Mutational analysis of a minibinder against a DUF433 domain-containing protein

The target was a DUF433 domain-containing protein from Cyanophyceae.

Target sequence: MTLTLDLPPELEQYLTKEASQHGLSVEAMTLKLLAKVLHQATDPAFPNVVYRQGASGQPVPVVAGTGIRVQTLAIALHQWGLTKEQLAEEYSLSIPQIEDALAFYAANQVEIEGAMVLEAAIEASHA

Starting binder sequence: VLKAIKEFFKSRKKAIKLIRKYYKFKSSKGSGKKKKRKKIESEIYRYLSKLEVYYYLIVLPKEFPYFNSKSSLGDYEIFLEDIYEYFIEILKQ

A model of the two together, with the target as the first chain:
């Protein structure tokens, strides 16, 4: 389906800025934002990753059909030294699900790590 | 409220650290390792019991999670991340 929209200048400027910061076309950025709001997978390269509404109401990327966040798997593998086989066993996931999550994390690393850094700063300022 | 959130952050860090330690011991062999795993598991559930009260009273009274003897430690990690997100959002306001 093709959708044509006449965007207000402020929205056009916002989308252009966000697309540039993510290295995406404006069209791809718009689809990414819509998928985040609608809690759906936008990228066929990562069919096992969807956005769900988090406890705060903000969209968070998770393994489809679960509450397991992609960053949880990435941190366990990269920082805590668990193998993909251990992740599959401990989180009851298939290897393709884990590989999708890790690839999604790498492809969206700036966005995901930026959110984690902000959360850590908020936590630290109230510790 | 703020003191309760600070206690949650401390207890969450300890619980996650114990869960990671438990995962590493789960793949190990040896009779002494089994006893140590049970101690770690008991400590994890003690922290989770304390944290679960915060979850029910503060975060999600409408979406009551049910835990049984077959819930995995990964399921508990999901709940801890949910509570963490909620408290972070409260602190932003």
């Amino acid at each position: 389906m093709t959708l044509t929209l006449d965007l207000p200048p402020e929205l056009e400027q916002y989308l252009t800025k966000e697309a540039s910061q993510h290295g995406l076309s404006v069209e791809a950025m718009t689809l990414k934002l819509l998928a985040k709001v609608l809690h759906q997978a936008t990228d066929p390269a990562f069919p096992n990753v969807v956005y769900r509404q988090g406890a705060s109401g903000q969209p968070v990327p998770v393994v489809a059909g679960t509450g397991i966040r992609v960053q949880t798997l990435a941190i366990a593998l990269h920082q805590w030294g668990l193998t993909k086989e251990q992740l599959a066993e401990e989180y009851s996931l298939s290897i393709p699900q884990i590989e999708d999550a890790l690839a999604f994390y790498a492809a969206n690393q700036v966005e995901i790590e930026g959110a984690m850094v902000l959360e850590a700063a908020i936590e630290a300022s109230h510790a | 409220v703020l003191k309760a959130i600070k206690e949650f952050f401390k207890s969450r860090k300890k619980a996650i650290k114990l869960i990671r330690k438990y995962y590493k011991f789960k793949s190990s062999k040896g009779s002494g390792k089994k006893k140590k795993r049970k101690k770690i598991e008991s400590e994890i559930y003690r922290y989770l019991s304390k944290l679960e009260v915060y979850y029910y009273l503060i975060v999600l009274p409408k979406e009551f999670p049910y835990f049984n003897s077959k819930s995995s430690l990964g399921d508990y990690e999901i709940f801890l991340e949910d509570i963490y997100e909620y408290f972070i959002e409260i602190l932003k306001q």

All structures and binding effects reported here were predicted by computation, and none was measured in an experiment.

The first step, E81→L in helix 3 of the binder, was predicted to be harmless but brought no gain. Leucine lay against target R69 as the glutamate had, which suggested that this contact did not need a negative charge. Binder Y23 lost contact with target Y91, while binder E85 gave up its hydrogen bond to the backbone of target A55 and came near the like-charged target E119. The starting design remained the incumbent, the best design so far.

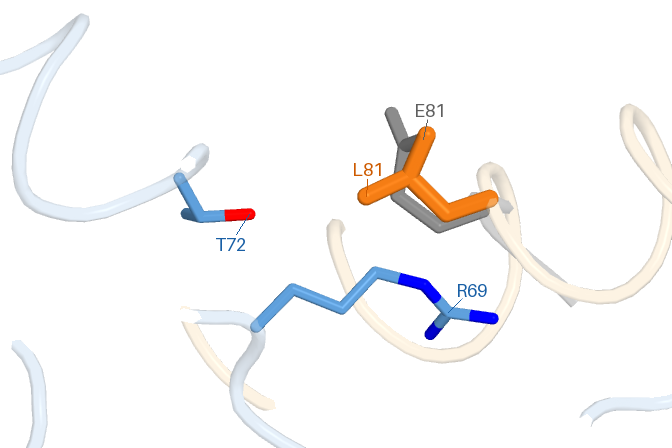
E81→L beside target R69 and T72, with the old side chain in gray, the new one in orange and target residues in blue. Throughout, dashed lines are the polar contacts of just the one model drawn; the text counts only contacts that most of the models share.

Step 2 paired E81→L with K24→Q in helix 1 and produced a better predicted binder. Q24 kept the lysine's hydrogen bond to the backbone of target W80, and L81 touched target Q71 as well as R69. Binder I16 now met target W80, binder R20 bonded to the backbone of target Q79, and binder E85 shifted as before. Since E81→L alone had been neutral, the gain appeared to need K24→Q, perhaps because a neutral amide let helix 1 settle closer to the target. Both mutations were carried forward.

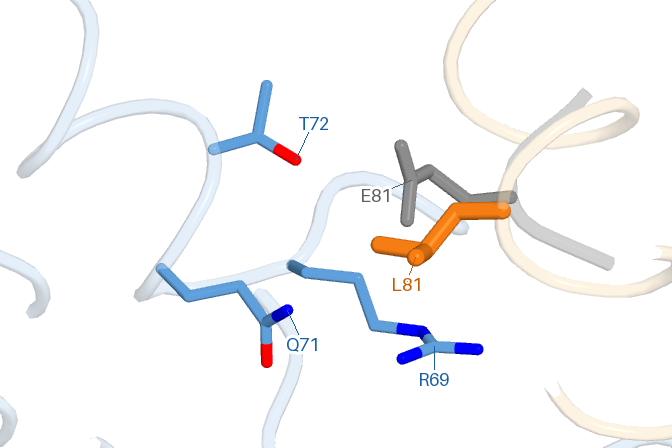
E81→L with target R69, Q71 and T72.

Step 3 combined R20→M, Q24→M and I88→H, and was predicted to be very harmful. No reliable binding arrangement emerged. The methionine side chains could not have reproduced the hydrogen bonds from binder R20 and Q24 to the target backbone. In helix 3, a polar ring replaced an isoleucine that had nestled among target E119, I122 and E123. Any of these changes could have been responsible.

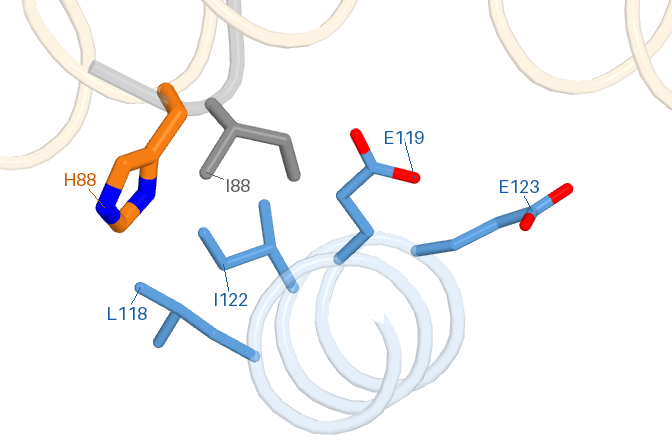
I88→H with target L118, E119, I122 and E123.

A much poorer predicted binder also came from step 4, comprising L2→F, K26→Q and K92→E. The model could not place it with confidence. In the incumbent, binder L2 only grazed target H126, K26 formed a salt bridge with target E90, and K92 rested on target I122. The mutations removed that salt bridge and reversed a charge facing an acidic target helix, but their effects could not be separated.

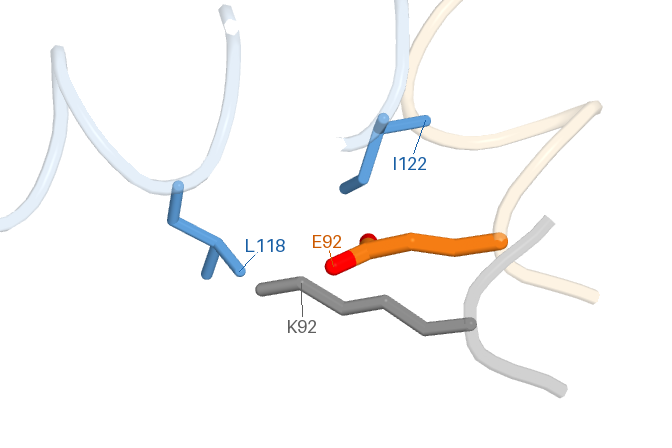
K92→E with target L118 and I122.

In step 5, K26→S left predicted binding essentially unchanged. The serine in helix 1 replaced the salt bridge to target E90 with a hydrogen bond, and binder R37 formed its own salt bridge to that glutamate, possibly compensating. The lysine thus seemed dispensable, although the incumbent kept it.

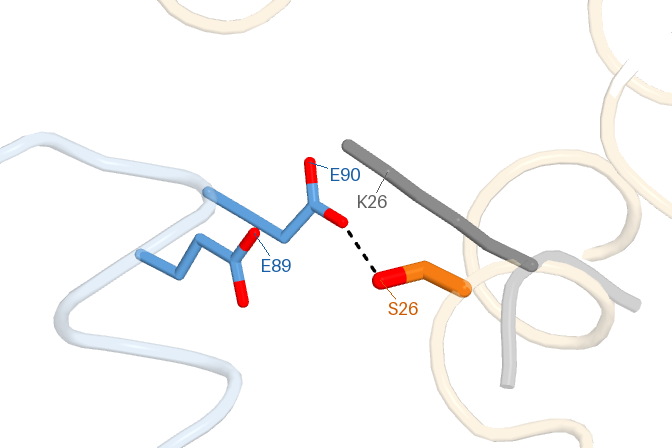
K26→S with target E89 and E90.

Step 6 introduced K13→Q and G74→A, which together were predicted to be harmless. In helix 1, K13 had been in only marginal contact with target E123, whereas Q13 hydrogen-bonded to it. In helix 3, the methyl group of A74 reached target Y91, which glycine had hardly approached. Binder L81, however, lost contact with target Q71. With no net gain, neither mutation was adopted.

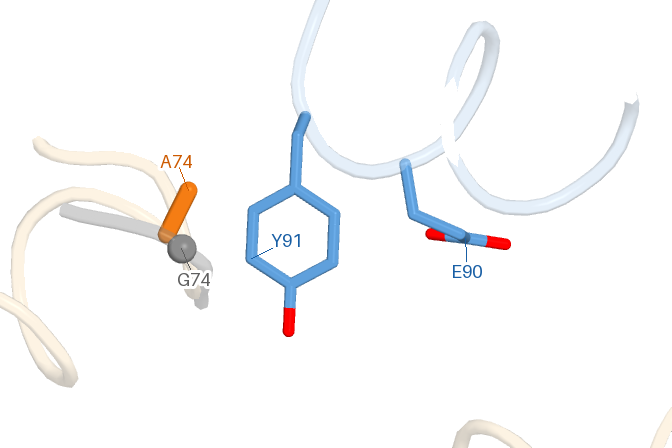
G74→A with target E90 and Y91.

E89→D, tested in step 7, gave a poorer predicted binder and was discarded. The shorter acid in helix 3 still touched target S56, but the hydrogen bond from binder Q24 to the backbone of target W80 disappeared. Aspartate is less favorable in helices than glutamate and may have disturbed the binder's alignment, though the local contact offered no explanation.

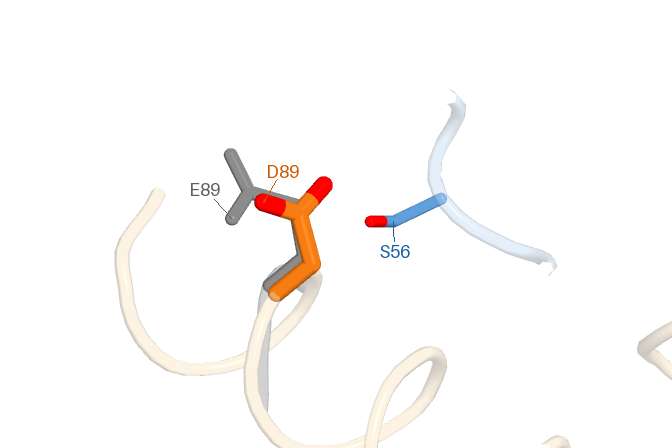
E89→D with target S56.

Step 8, L91→F, was predicted to be severely harmful. Leucine, near the end of helix 3, had fitted against target I122 and H126, and with phenylalanine there was no dependable model of the complex. Because the mutation was made alone and preserved hydrophobicity, the likeliest inference was that the larger, rigid ring had the wrong shape for this site.

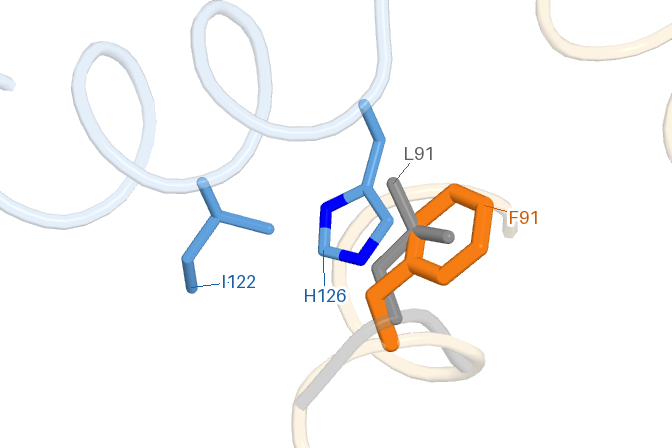
L91→F with target I122 and H126.

Y23→F, K26→S and Y86→D in step 9 yielded a far poorer predicted binder. Its position on the target was unresolved. Binder Y23 had contacted target W80, L82 and E90, and binder Y86 in helix 3 had touched target A55. K26→S had been tolerated alone, so suspicion fell on the lost hydroxyl at 23, the exchange of an aromatic ring for a small acid at 86, or the combination.

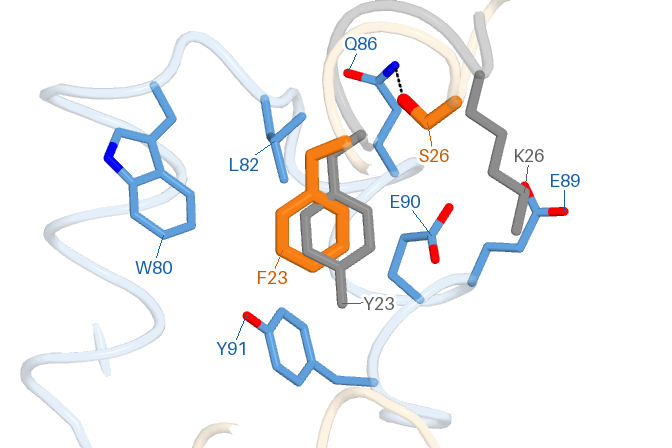
Y23→F and K26→S with target W80, L82, Q86, E89, E90 and Y91.

Step 10 made F9→W and I16→V in helix 1, a pair predicted to be strongly harmful. Binder F9 had lain against target E123 and I16 against target W80, and the variant had no well-defined bound position. The larger ring may have crowded one site, or the shorter valine may have left a gap at the other.

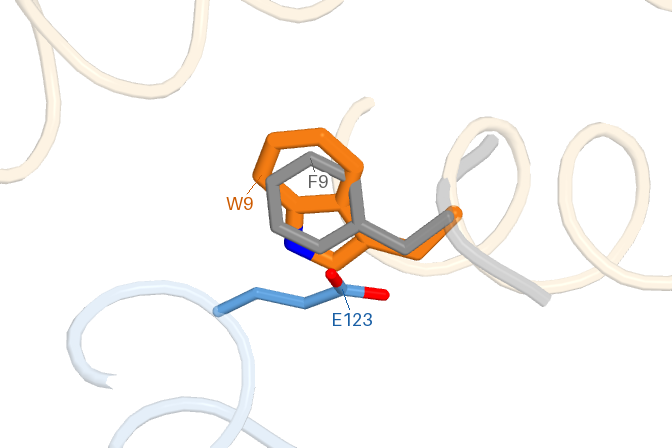
F9→W near target E123, with the variant superimposed on the earlier design's pose.

In step 11, R20→K, G74→A and E89→Y were together predicted to be helpful. K20 stayed against target W80 without the arginine's hydrogen bond to the backbone of target Q79. A74 again met target Y91, and Y89 took over the contact with target S56. Binder E85 moved away from target E119, touched target G54 and A55, and regained its bond to the A55 backbone. A closer fit along this target loop may have contributed, but no single mutation could be credited. All three entered the incumbent.

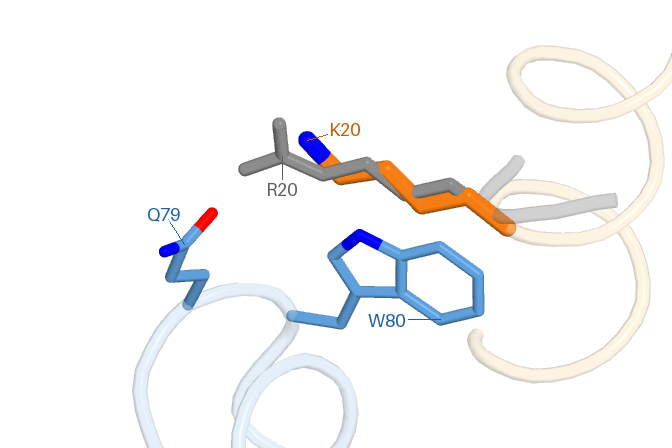
R20→K with target Q79 and W80.

Step 12, L2→H with E77→L, produced a much poorer predicted binder. H2 lost the already faint contact with target H126. L77 in helix 3 still touched target Y91 but could not make the glutamate's hydrogen bond to it. Binder Y23 also lost contact with that tyrosine, while binder I19 gained one with target W80. The missing hydrogen bond was a plausible cause, although L2→H could not be excluded.

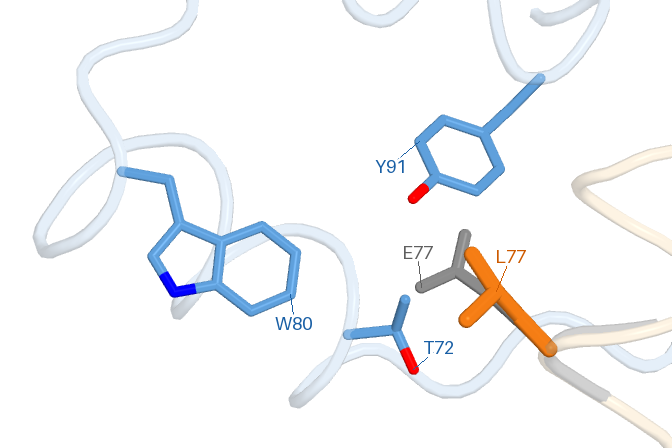
E77→L with target T72, W80 and Y91.

The mutations of step 13, P61→F, Y89→L and L91→T, were predicted to be very harmful. No trustworthy complex was obtained. Binder P61 sat in a loop without lasting target contact, though it may have shaped the fold, and Y89 had touched target S56. Threonine offered less nonpolar surface than L91 had presented to target I122 and H126. The result was consistent with a need for leucine there, without establishing it.

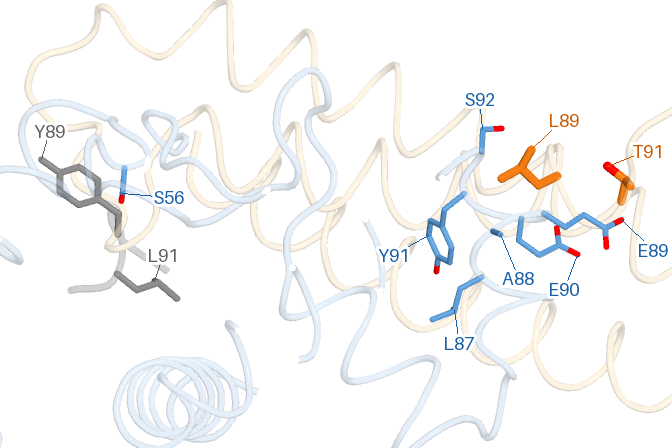
Y89→L and L91→T, with the variant superimposed on the earlier design's pose and target residues including S56, E90 and Y91 drawn.

Step 14 placed E77→D, D82→N and Y89→A in helix 3, and the variant was a far poorer predicted binder. D77 only brushed target T72 and Y91, without the hydrogen bond to Y91. N82 hydrogen-bonded to target R69, where aspartate had formed salt bridges with both target R52 and R69. A89 still touched target S56. Binder Y23 lost contact with target Y91, and binder E85 lost its G54 contact and A55 backbone bond on the target, returning toward E119. Reach at 77 and charge at 82 probably mattered, but neither was tested alone.

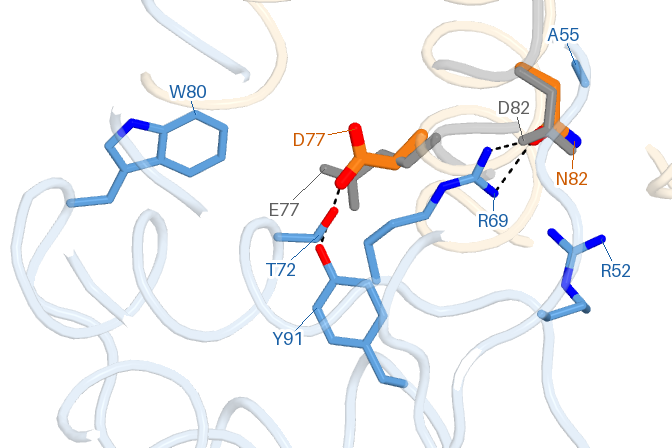
D82→N and E77→D with target R52, A55, R69, T72, W80 and Y91.

Y23→D, Y66→R and I88→T, made in step 15, were predicted to be severely harmful. The binder's placement became uncertain. Its Y23 had spanned target W80, L82, E90 and Y91, so aspartate removed a broad ring and would have put a negative charge near E90. Threonine reduced the nonpolar bulk available to target I122, and the loop residue Y66 had made no persistent target contact. The changes at 23 and 88 were the more obvious suspects.

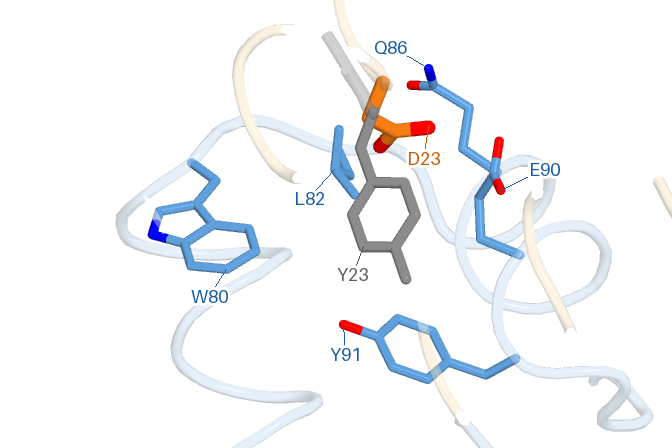
Y23→D with target W80, L82, Q86, E90 and Y91, the variant being superimposed on the earlier design's pose.

Step 16 tested Y23→F alone, which was predicted to be harmless. Phenylalanine preserved the contacts with target W80, L82, E90 and Y91, suggesting that the ring mattered more than its hydroxyl. This made Y86→D the leading suspect in step 9, although the incumbent had changed since then. Tyrosine was retained.

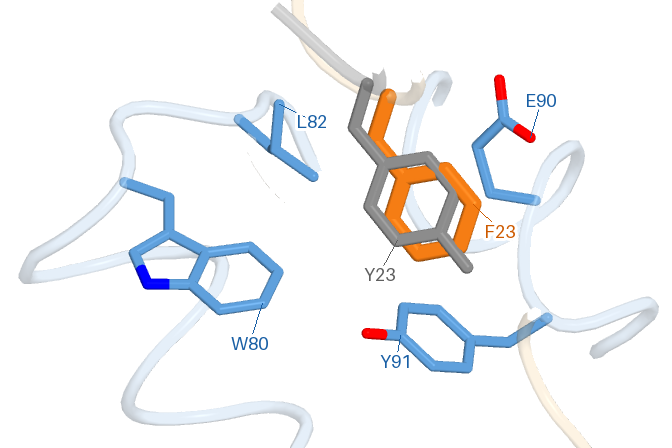
Y23→F with target W80, L82, E90 and Y91.

S31→K in step 17 made no appreciable difference to predicted binding and was not kept. Neither residue at this binder loop position engaged the target consistently. Binder E85 again left target G54 and A55 for the vicinity of target E119, so that shift alone did not seem decisive.

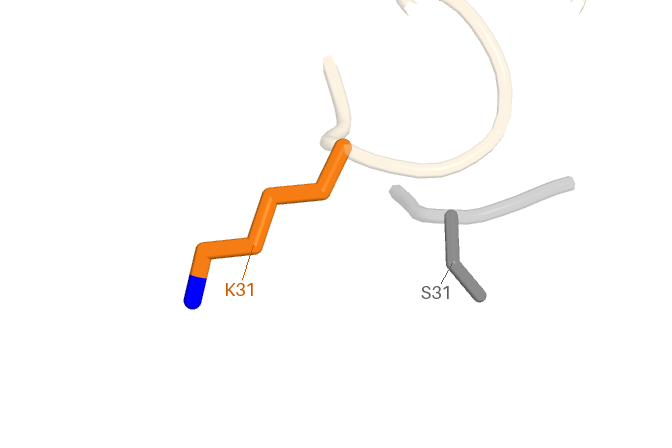
S31→K, with no target residue close enough to be drawn.

Step 18 repeated K26→S on the newer incumbent, and it was again predicted to be harmless. Here the lysine had rested against target Q86, whereas serine touched and hydrogen-bonded to target E90. Position 26 apparently accommodated either polar side chain, and the incumbent was unchanged.

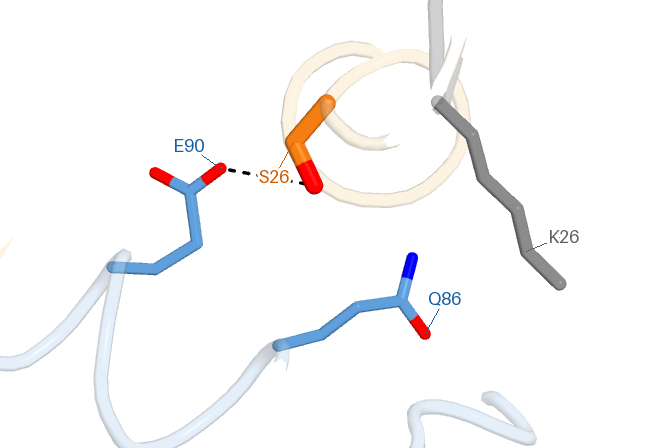
K26→S with target Q86 and E90.

In step 19, I88→M gave a better predicted binder and was adopted. Methionine contacted the same target residues as isoleucine, E119, I122 and E123. Binder K26 gained a salt bridge with target E89, and binder F64 reached target A55. Contacts were lost between binder L81 and target Q71 and between binder E85 and target G54, and binder Y84 lay less closely against target E123. The longer, unbranched side chain may have adapted better to the target helix, although the mixed changes did not fully explain the gain.

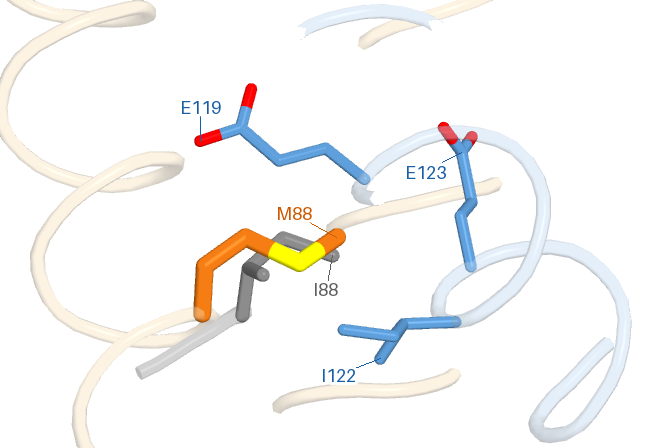
I88→M with target E119, I122 and E123.

This design was the best overall. It carried R20→K, K24→Q, G74→A, E81→L, I88→M and E89→Y, had a confidently modelled interface, and was a far better predicted binder than the starting design.

Final binder sequence: VLKAIKEFFKSRKKAIKLIKKYYQFKSSKGSGKKKKRKKIESEIYRYLSKLEVYYYLIVLPKEFPYFNSKSSLADYEIFLLDIYEYFMYILKQ

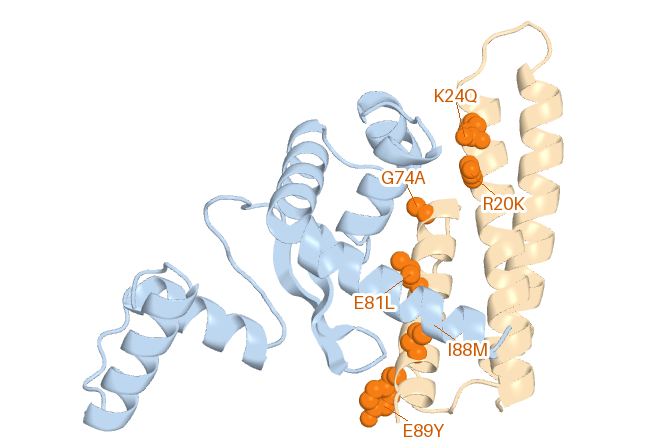
The final complex, with the target in pale blue, the binder in pale orange and side chains that differ from the start as orange spheres.

The predictions favored a binder that engaged the target through helices 1 and 3. Against the target helix bearing E119, I122, E123 and H126, they favored methionine over isoleucine at binder position 88 and leucine over phenylalanine at 91, supported by binder F9, K13, Y84 and K92. Around target W80, L82, E90 and Y91, the preferred binder had an aromatic ring at 23, either tyrosine or phenylalanine, with I16 and K20 against W80, Q24 bonded to its backbone, and A74 and a hydrogen-bonding E77 at Y91. Target R52 and R69 were met by binder D82, with E85 also pairing with R69, while position 81 tolerated leucine. Binder I78 and Y89 covered the target loops at G67, I68 and S56. Serine at binder position 26 and lysine at 31 made little difference.

The clearest mutations to avoid were L91→F and, less severely, E89→D, each predicted to be harmful alone. On the weaker evidence of combined mutations, the predictions also disfavored polar residues at 88 or 91, aspartate at 23 or 86, shortening or neutralizing E77, removing the charge of D82, reversing that of K92, and resizing F9 and I16.